Scientist: The target is peptide methionine sulfoxide reductase from Agrococcus jejuensis, possibly just one domain of it: MHHDDLDALVDRVPLGWSRHDVDGRAWGLTRVDHAEGRSSTIEGEELGGTGRMSANVWRTASGTHLKPCEMPAEQVLAVLRALPTTD

The starting nanobody, numbered sequentially like the target, is: QVQLVESGGGLVQAGGSLRLSCAASGATFRRRLMTWFRQAPGKEREFVAAVGWSSGGTTYLPSVKGRFTISRDNAKNTVYLQMSSLKPEDTAVYYCGGFFSSPDDPNVIKFYWGQGTQVTVSS

Predicted complex (target, then binder):
Amino acid sequence: MHHDDLDALVDRVPLGWSRHDVDGRAWGLTRVDHAEGRSSTIEGEELGGTGRMSANVWRTASGTHLKPCEMPAEQVLAVLRALPTTD
Amino acid sequence: QVQLVESGGGLVQAGGSLRLSCAASGATFRRRLMTWFRQAPGKEREFVAAVGWSSGGTTYLPSVKGRFTISRDNAKNTVYLQMSSLKPEDTAVYYCGGFFSSPDDPNVIKFYWGQGTQVTVSS
């Protein structure tokens, strides 16, 4: 896990549903936070395509951890890394 | 054979309330988001609310925050949208949706929609 990037990657996804350009393709992502932001669920789909991503993210004292939902972590990370940075 | 069925829509006067339900069959919610979207004629679908696997995790479209409440009952495989202080601009077909494992291949997730339930708010 690339721990030094994960918080920044999650921060690119606003709460609720939002549309993003991911490598030239439109994606819809939904983010919900739990436990006052210590946990996040992010799920997404390529609009008009077959791309999917789903993961939980846990923020603990030992760091931030990605828990993909029935897919490889790189499938989730590839989408998150392609998101525009804020600012 | 994953199915989502919305119900509870109808005609209501502005200021009124409705409770929508979305029952899932063929799959369980578990650690998945469940979402309500809405679509008025000639417009793109619009996110309304999402609820996470924990009862405390919710997020809302800003224009409905404080008026709508999303909740879920995992034992009944059902998600709800309690709508109050309804306005004519809330008129739309409301859909619930979520990701579930495909019944044909449990390693594949797909996004499933219900057929929708009409909400009409008269002025």

Colleague: All structures and binding effects here are inferred by computation, not observed.

Scientist: What does R32->H, in the binder's CDR1, do?

Colleague: It gives a predicted gain and becomes the working design. Arginine forms a salt bridge with target E70, whereas histidine hydrogen-bonds to both E70 and E43 and rests against E43. Engaging both acids may outweigh losing that bridge, along with binder W53's contacts to target H34, T41 and N56.

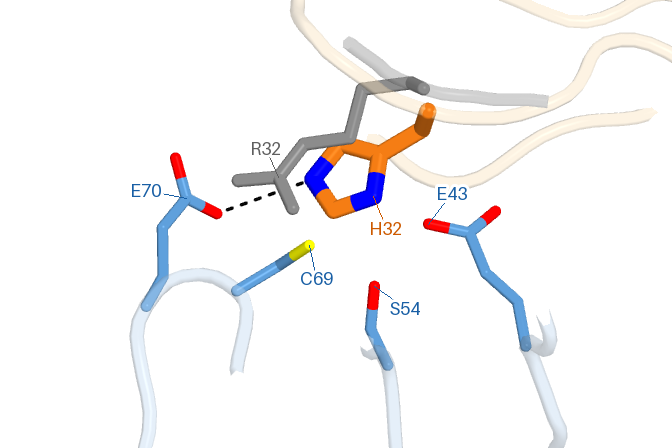
R32->H beside target E43, S54 and E70, with the old side chain gray, the new one orange and target residues blue. Each close-up shows one of several predicted models, with close polar atoms joined by dashes; the discussion ignores those that don't recur across predictions.

Scientist: And H32->G at the same position?

Colleague: A large predicted loss, with no reliable binding pose. Glycine has no side chain to reach target E43 and E70, which suggests that histidine's bonds matter.

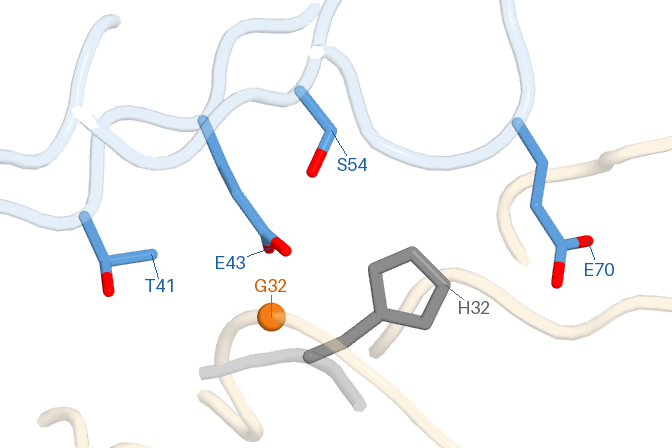
H32->G with target T41, E43, S54 and E70.

Scientist: How about A50->S and G52->P in CDR2, with F99->H and F111->Q in CDR3?

Colleague: The predicted loss is large, and the binder cannot be placed with confidence. Its A50 and G52 only graze the target around V32, while F99 and F111 lie against the stretch from E43 to E45. Making those two more polar could weaken packing, but no swap can be singled out.

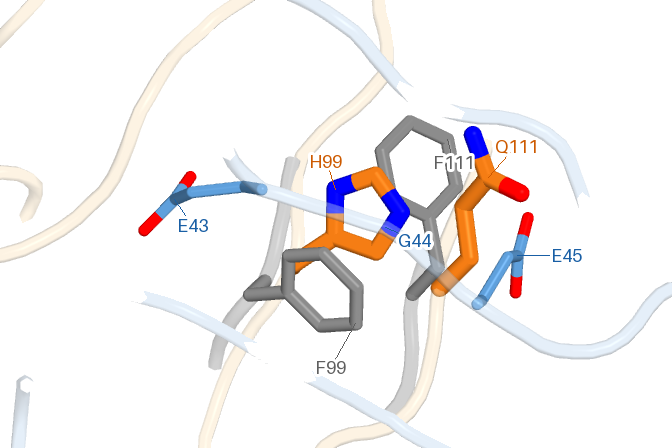
F99->H and F111->Q overlaid on the earlier pose, near target E43, G44 and E45.

Scientist: The next step combines H32->Y, A50->V, F99->H and I109->S.

Colleague: That brings a large predicted loss. Binder Y32 merely brushes target E43 and E70, giving up histidine's bonds. V50 packs more closely on target T30 and V32. H99 and S109 hydrogen-bond to target E43 and R52 respectively, but lose packing on G44, E45 and M71. The new contacts apparently don't compensate, though the swaps' effects can't be separated.

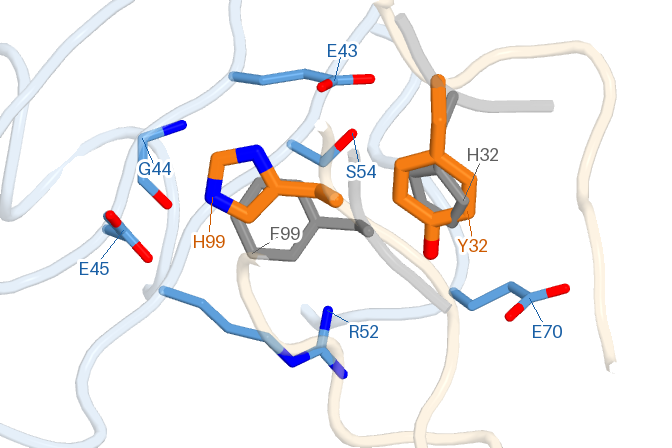
F99->H and H32->Y among target E43, G44, E45 and E70.

Scientist: What happens with L33->G in CDR1?

Colleague: A large loss is predicted, and no dependable pose emerges. Leucine sits on target T30, V32, T41 and E43, and its backbone hydrogen-bonds to E43. Glycine probably leaves that strand surface uncovered and loosens the backbone.

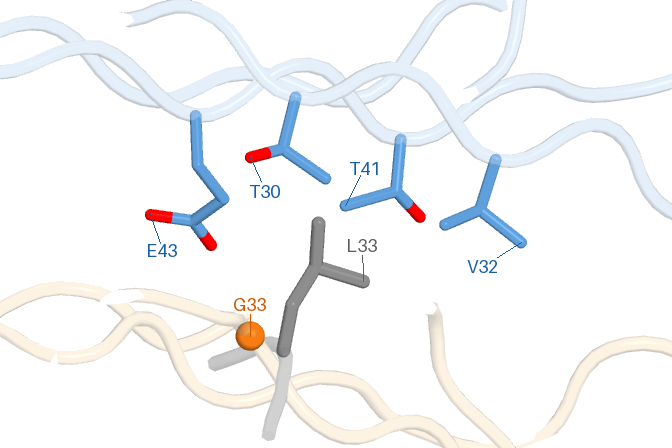
L33->G over target T30, V32, T41 and E43.

Scientist: And I109->V in CDR3?

Colleague: It comes out as a predicted loss. Isoleucine leans on target R52 and M71, while valine packs on E70 instead. Binder H32 adds a hydrogen bond to target S54, but valine, one carbon smaller, seems too short to keep the original packing.

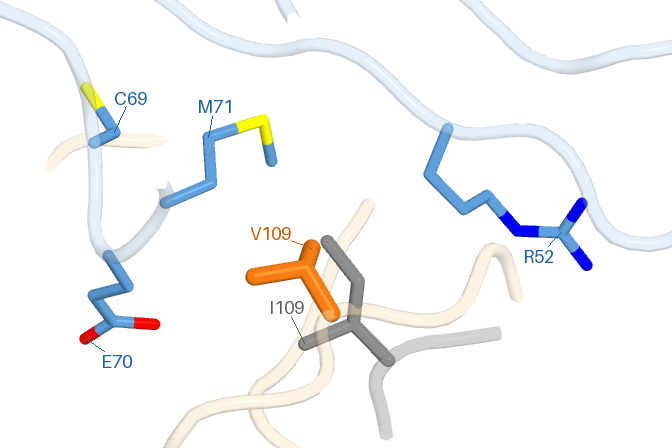
I109->V near target R52, E70 and M71.

Scientist: What about L33->P, G52->Q, S55->G and I109->E together?

Colleague: They produce a large predicted loss and leave the pose uncertain. Proline removes the binder's L33 side chain and cannot donate a backbone hydrogen bond. Glutamine adds bulk near target V32 and H34, and glutamate brings charge to M71. Binder S55 has no consistent contact to lose. Several causes are plausible.

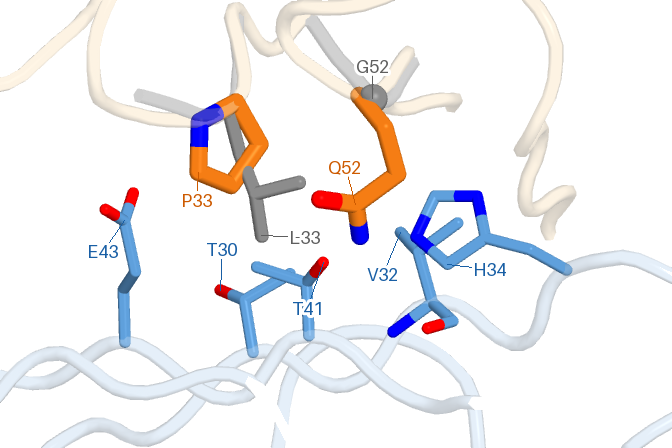
L33->P and G52->Q superimposed on the earlier pose, with target T30, V32, H34, T41 and E43.

Scientist: How does F111->Y in CDR3 fare?

Colleague: This is a predicted gain, so it joins H32 in the working design. Both rings pack on target E45. A hydroxyl may suit that acidic neighbor, but no new bond appears, so the contacts leave the gain unexplained.

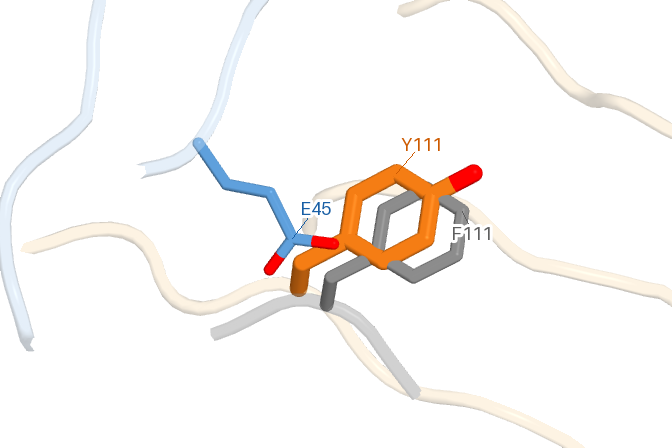
F111->Y against target E45.

Scientist: What does G56->N do in CDR2?

Colleague: No real change is predicted, and it isn't kept. Glycine skims target H34, and asparagine skims D33. Binder W53 gains a hydrogen bond to H34 and packing on H34 and W58, without evident benefit.

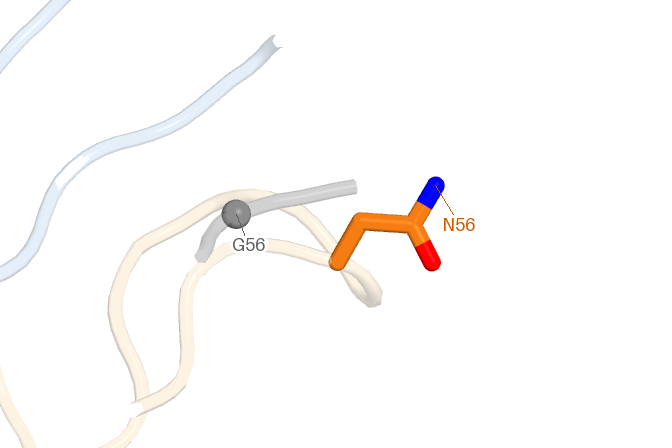
G56->N with the old binder laid onto the new pose and no target residue close enough to draw.

Scientist: And shrinking that tryptophan, W53->T?

Colleague: The prediction stays about level, so tryptophan remains. It has no stable contact in the working design, and threonine only grazes target H34. Binder S55 gains a hydrogen bond to H34, while binder R30 loses its salt bridge with target E70. The large ring seems dispensable here.

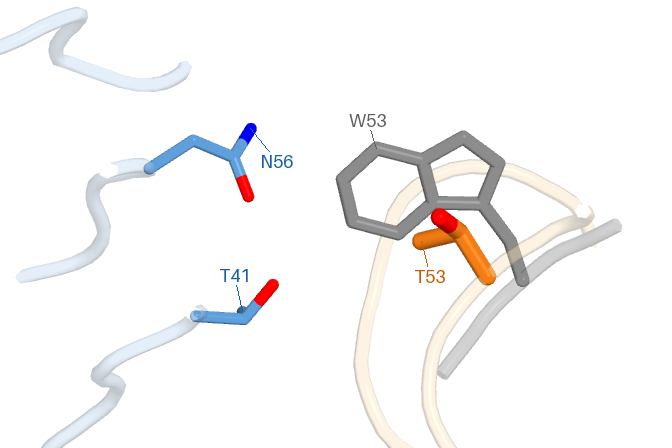
W53->T near target T41 and N56.

Scientist: What about N107->S in CDR3?

Colleague: It is predicted to be neutral and isn't carried forward. Both small polar residues only brush target E70, so there is probably little at stake.

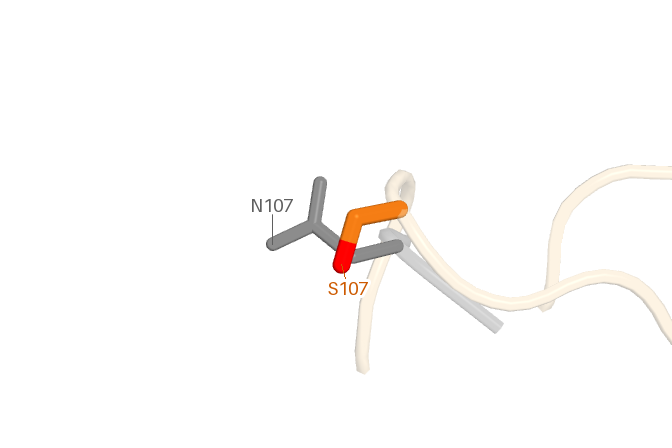
N107->S, with no target residue near enough to show.

Scientist: Back in CDR2, what comes of G52->F?

Colleague: A large predicted loss, without a trustworthy pose. The binder's glycine lies just off target V32 and H34. A ring may not fit there, or the loop may need glycine's backbone freedom.

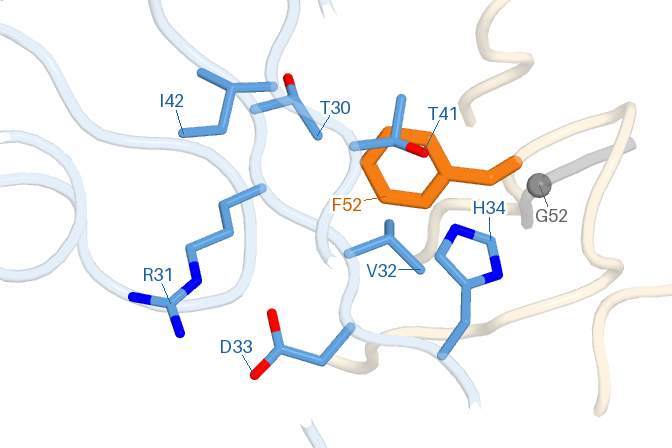
G52->F placed on the earlier pose, beside target V32, D33, H34 and T41.

Scientist: And F99->E in CDR3?

Colleague: The predicted loss is large, and the model finds no convincing placement. Phenylalanine covers target E43, G44 and R52. Glutamate might pair with R52, but it would also put negative charge beside E43 and E45, where repulsion is likely.

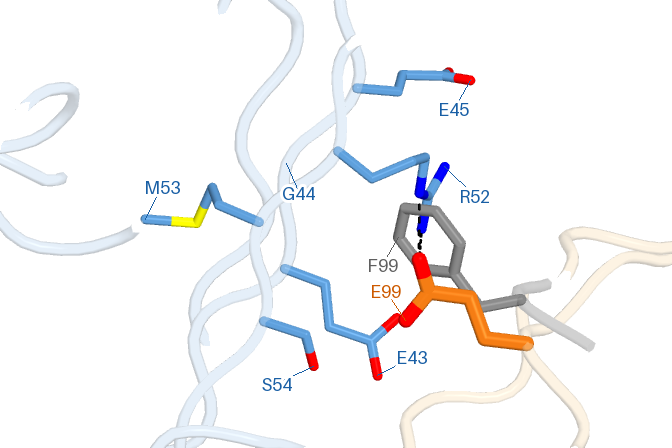
F99->E among target E43, G44, E45 and R52.

Scientist: How do T28->S, H32->E, L33->I and G52->A do as a set?

Colleague: They amount to a large predicted loss. Binder E32 touches target T41 and bonds to E43 through its backbone, but histidine's bonds to S54 and E70 disappear. I33 keeps leucine's contacts, A52 meets target V32, and position 28 makes no lasting contact. Binder R31 takes over R30's salt bridge to E70, and I109 slips off E70 and M71. An acid among acids is a likely culprit, though it isn't isolated.

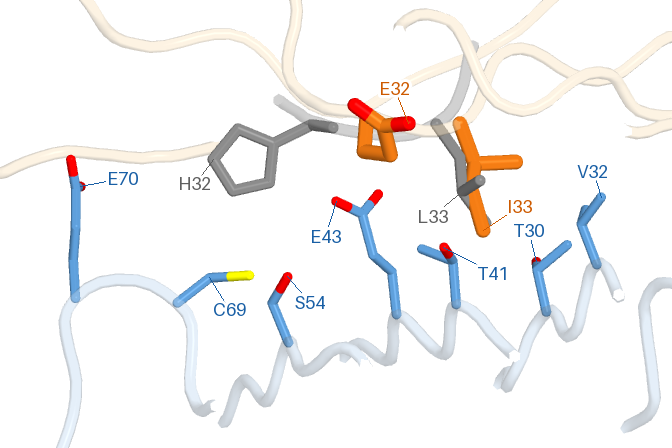
L33->I and H32->E with target T30, V32, T41, E43, S54 and E70.

Scientist: What about F99->W?

Colleague: It leads to a large predicted loss. Tryptophan hydrogen-bonds to target E43 and packs from E43 to E45, but loses phenylalanine's contact with R52. Binder I109 also comes off E70 and M71, so the bigger ring may disturb the fit of CDR3.

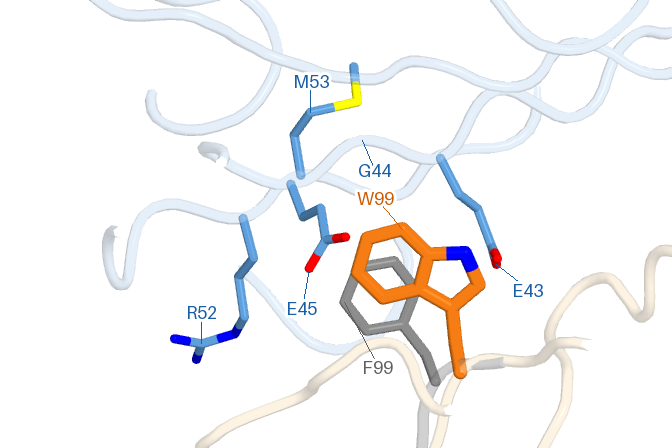
F99->W near target E43, G44, E45 and R52.

Scientist: And R30->N, L33->I, G56->N and F99->L in one step?

Colleague: Together they yield a predicted gain, and all four enter the working design. Binder N30 gives up the salt bridge with target E70, I33 preserves leucine's contacts, and L99 packs only on E43. Binder N56 skims target D33, and W53 again engages H34 and W58, as with G56->N alone. That swap was neutral by itself, and the contacts don't reveal where this gain comes from.

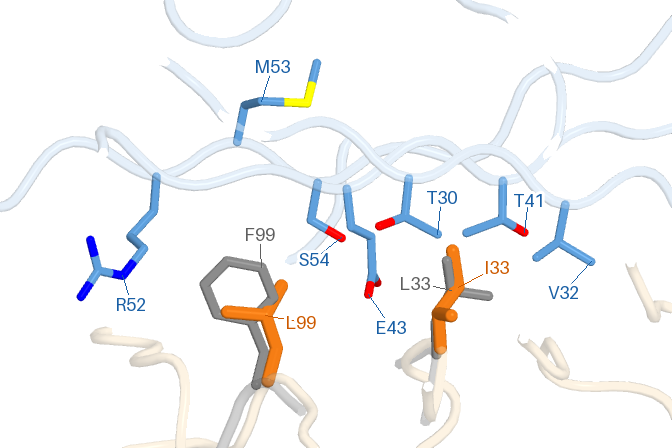
L33->I and F99->L with target T30, V32, T41, E43 and R52.

Scientist: What follows from A50->L, S54->G and T59->R in CDR2, plus S101->R in CDR3?

Colleague: A large predicted loss, with the pose unresolved. Glycine removes binder S54's side chain, and probably its hydrogen bond to target H34. The other swaps add bulk where small residues lightly touch target T30, V32, G16 and E70. Crowding is plausible, but no single swap can be blamed.

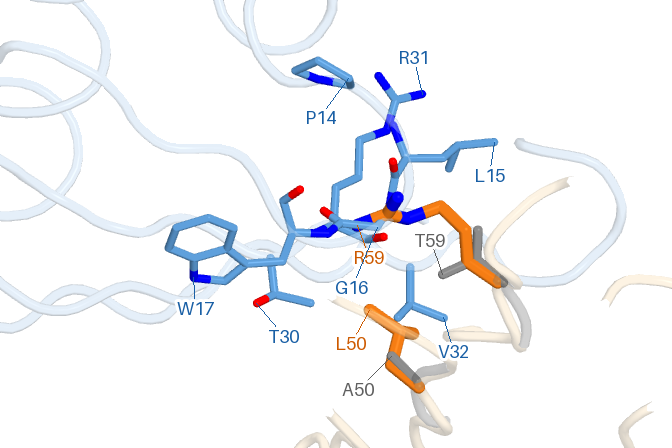
T59->R and A50->L overlaid on the earlier pose, near target L15, G16, T30 and V32.

Scientist: And I109->R?

Colleague: Here the prediction is a large loss. Arginine forms a salt bridge with target E70 but gives up isoleucine's packing on R52, E70 and M71. Binder H32 also loses its hydrogen bond to E70. The bridge seems a poor trade for those contacts.

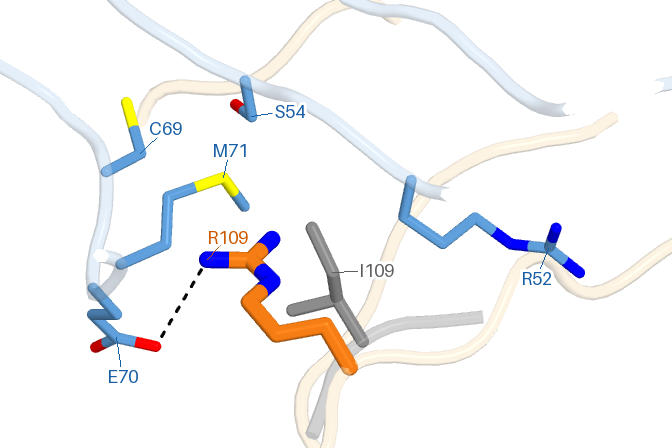
I109->R near target R52, E70 and M71.

Scientist: Which design comes out best overall?

Colleague: The one carrying R30->N, R32->H, L33->I, G56->N, F99->L and F111->Y. It shows a large predicted gain over the start, with a confidently modelled interface.

Its sequence is: QVQLVESGGGLVQAGGSLRLSCAASGATFNRHIMTWFRQAPGKEREFVAAVGWSSNGTTYLPSVKGRFTISRDNAKNTVYLQMSSLKPEDTAVYYCGGLFSSPDDPNVIKYYWGQGTQVTVSS

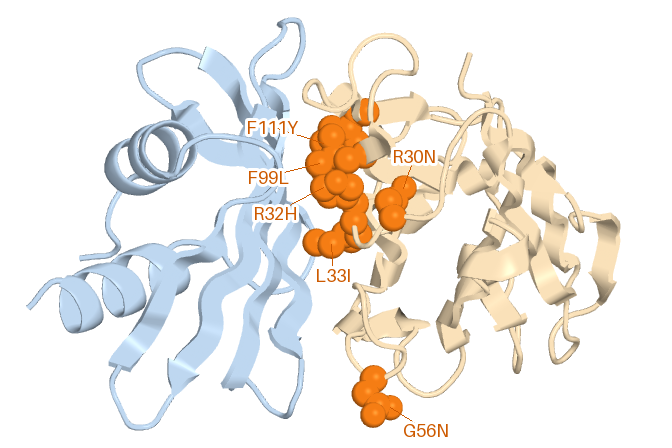
The whole final complex, with the target pale blue, the binder pale orange and side chains that differ from the start as orange spheres.

Scientist: So what does this target want from a binder?

Colleague: The predictions favor histidine at binder position 32, bonding to target E43, S54 and E70. Beside it, leucine or isoleucine at 33 covers T30, V32, T41 and E43 and makes a backbone bond to E43. In CDR3 they favor leucine or phenylalanine at 99 against E43, isoleucine at 109 against R52, E70 and M71, and tyrosine at 111 against E45.

Binder framework residues F37 and F47 rest on target W17, though neither is varied. Binder W53 and S54 meet target H34, but position 53 tolerates threonine in an earlier design, and 56 and 107 also accept small polar replacements.

The predictions argue against glycine at binder 32 or 33, a bulky ring at 52, glutamate or tryptophan at 99, and valine or arginine at 109. Although this surface is acidic, they favor well-fitted packing and histidine's hydrogen bonds over salt bridges to E70.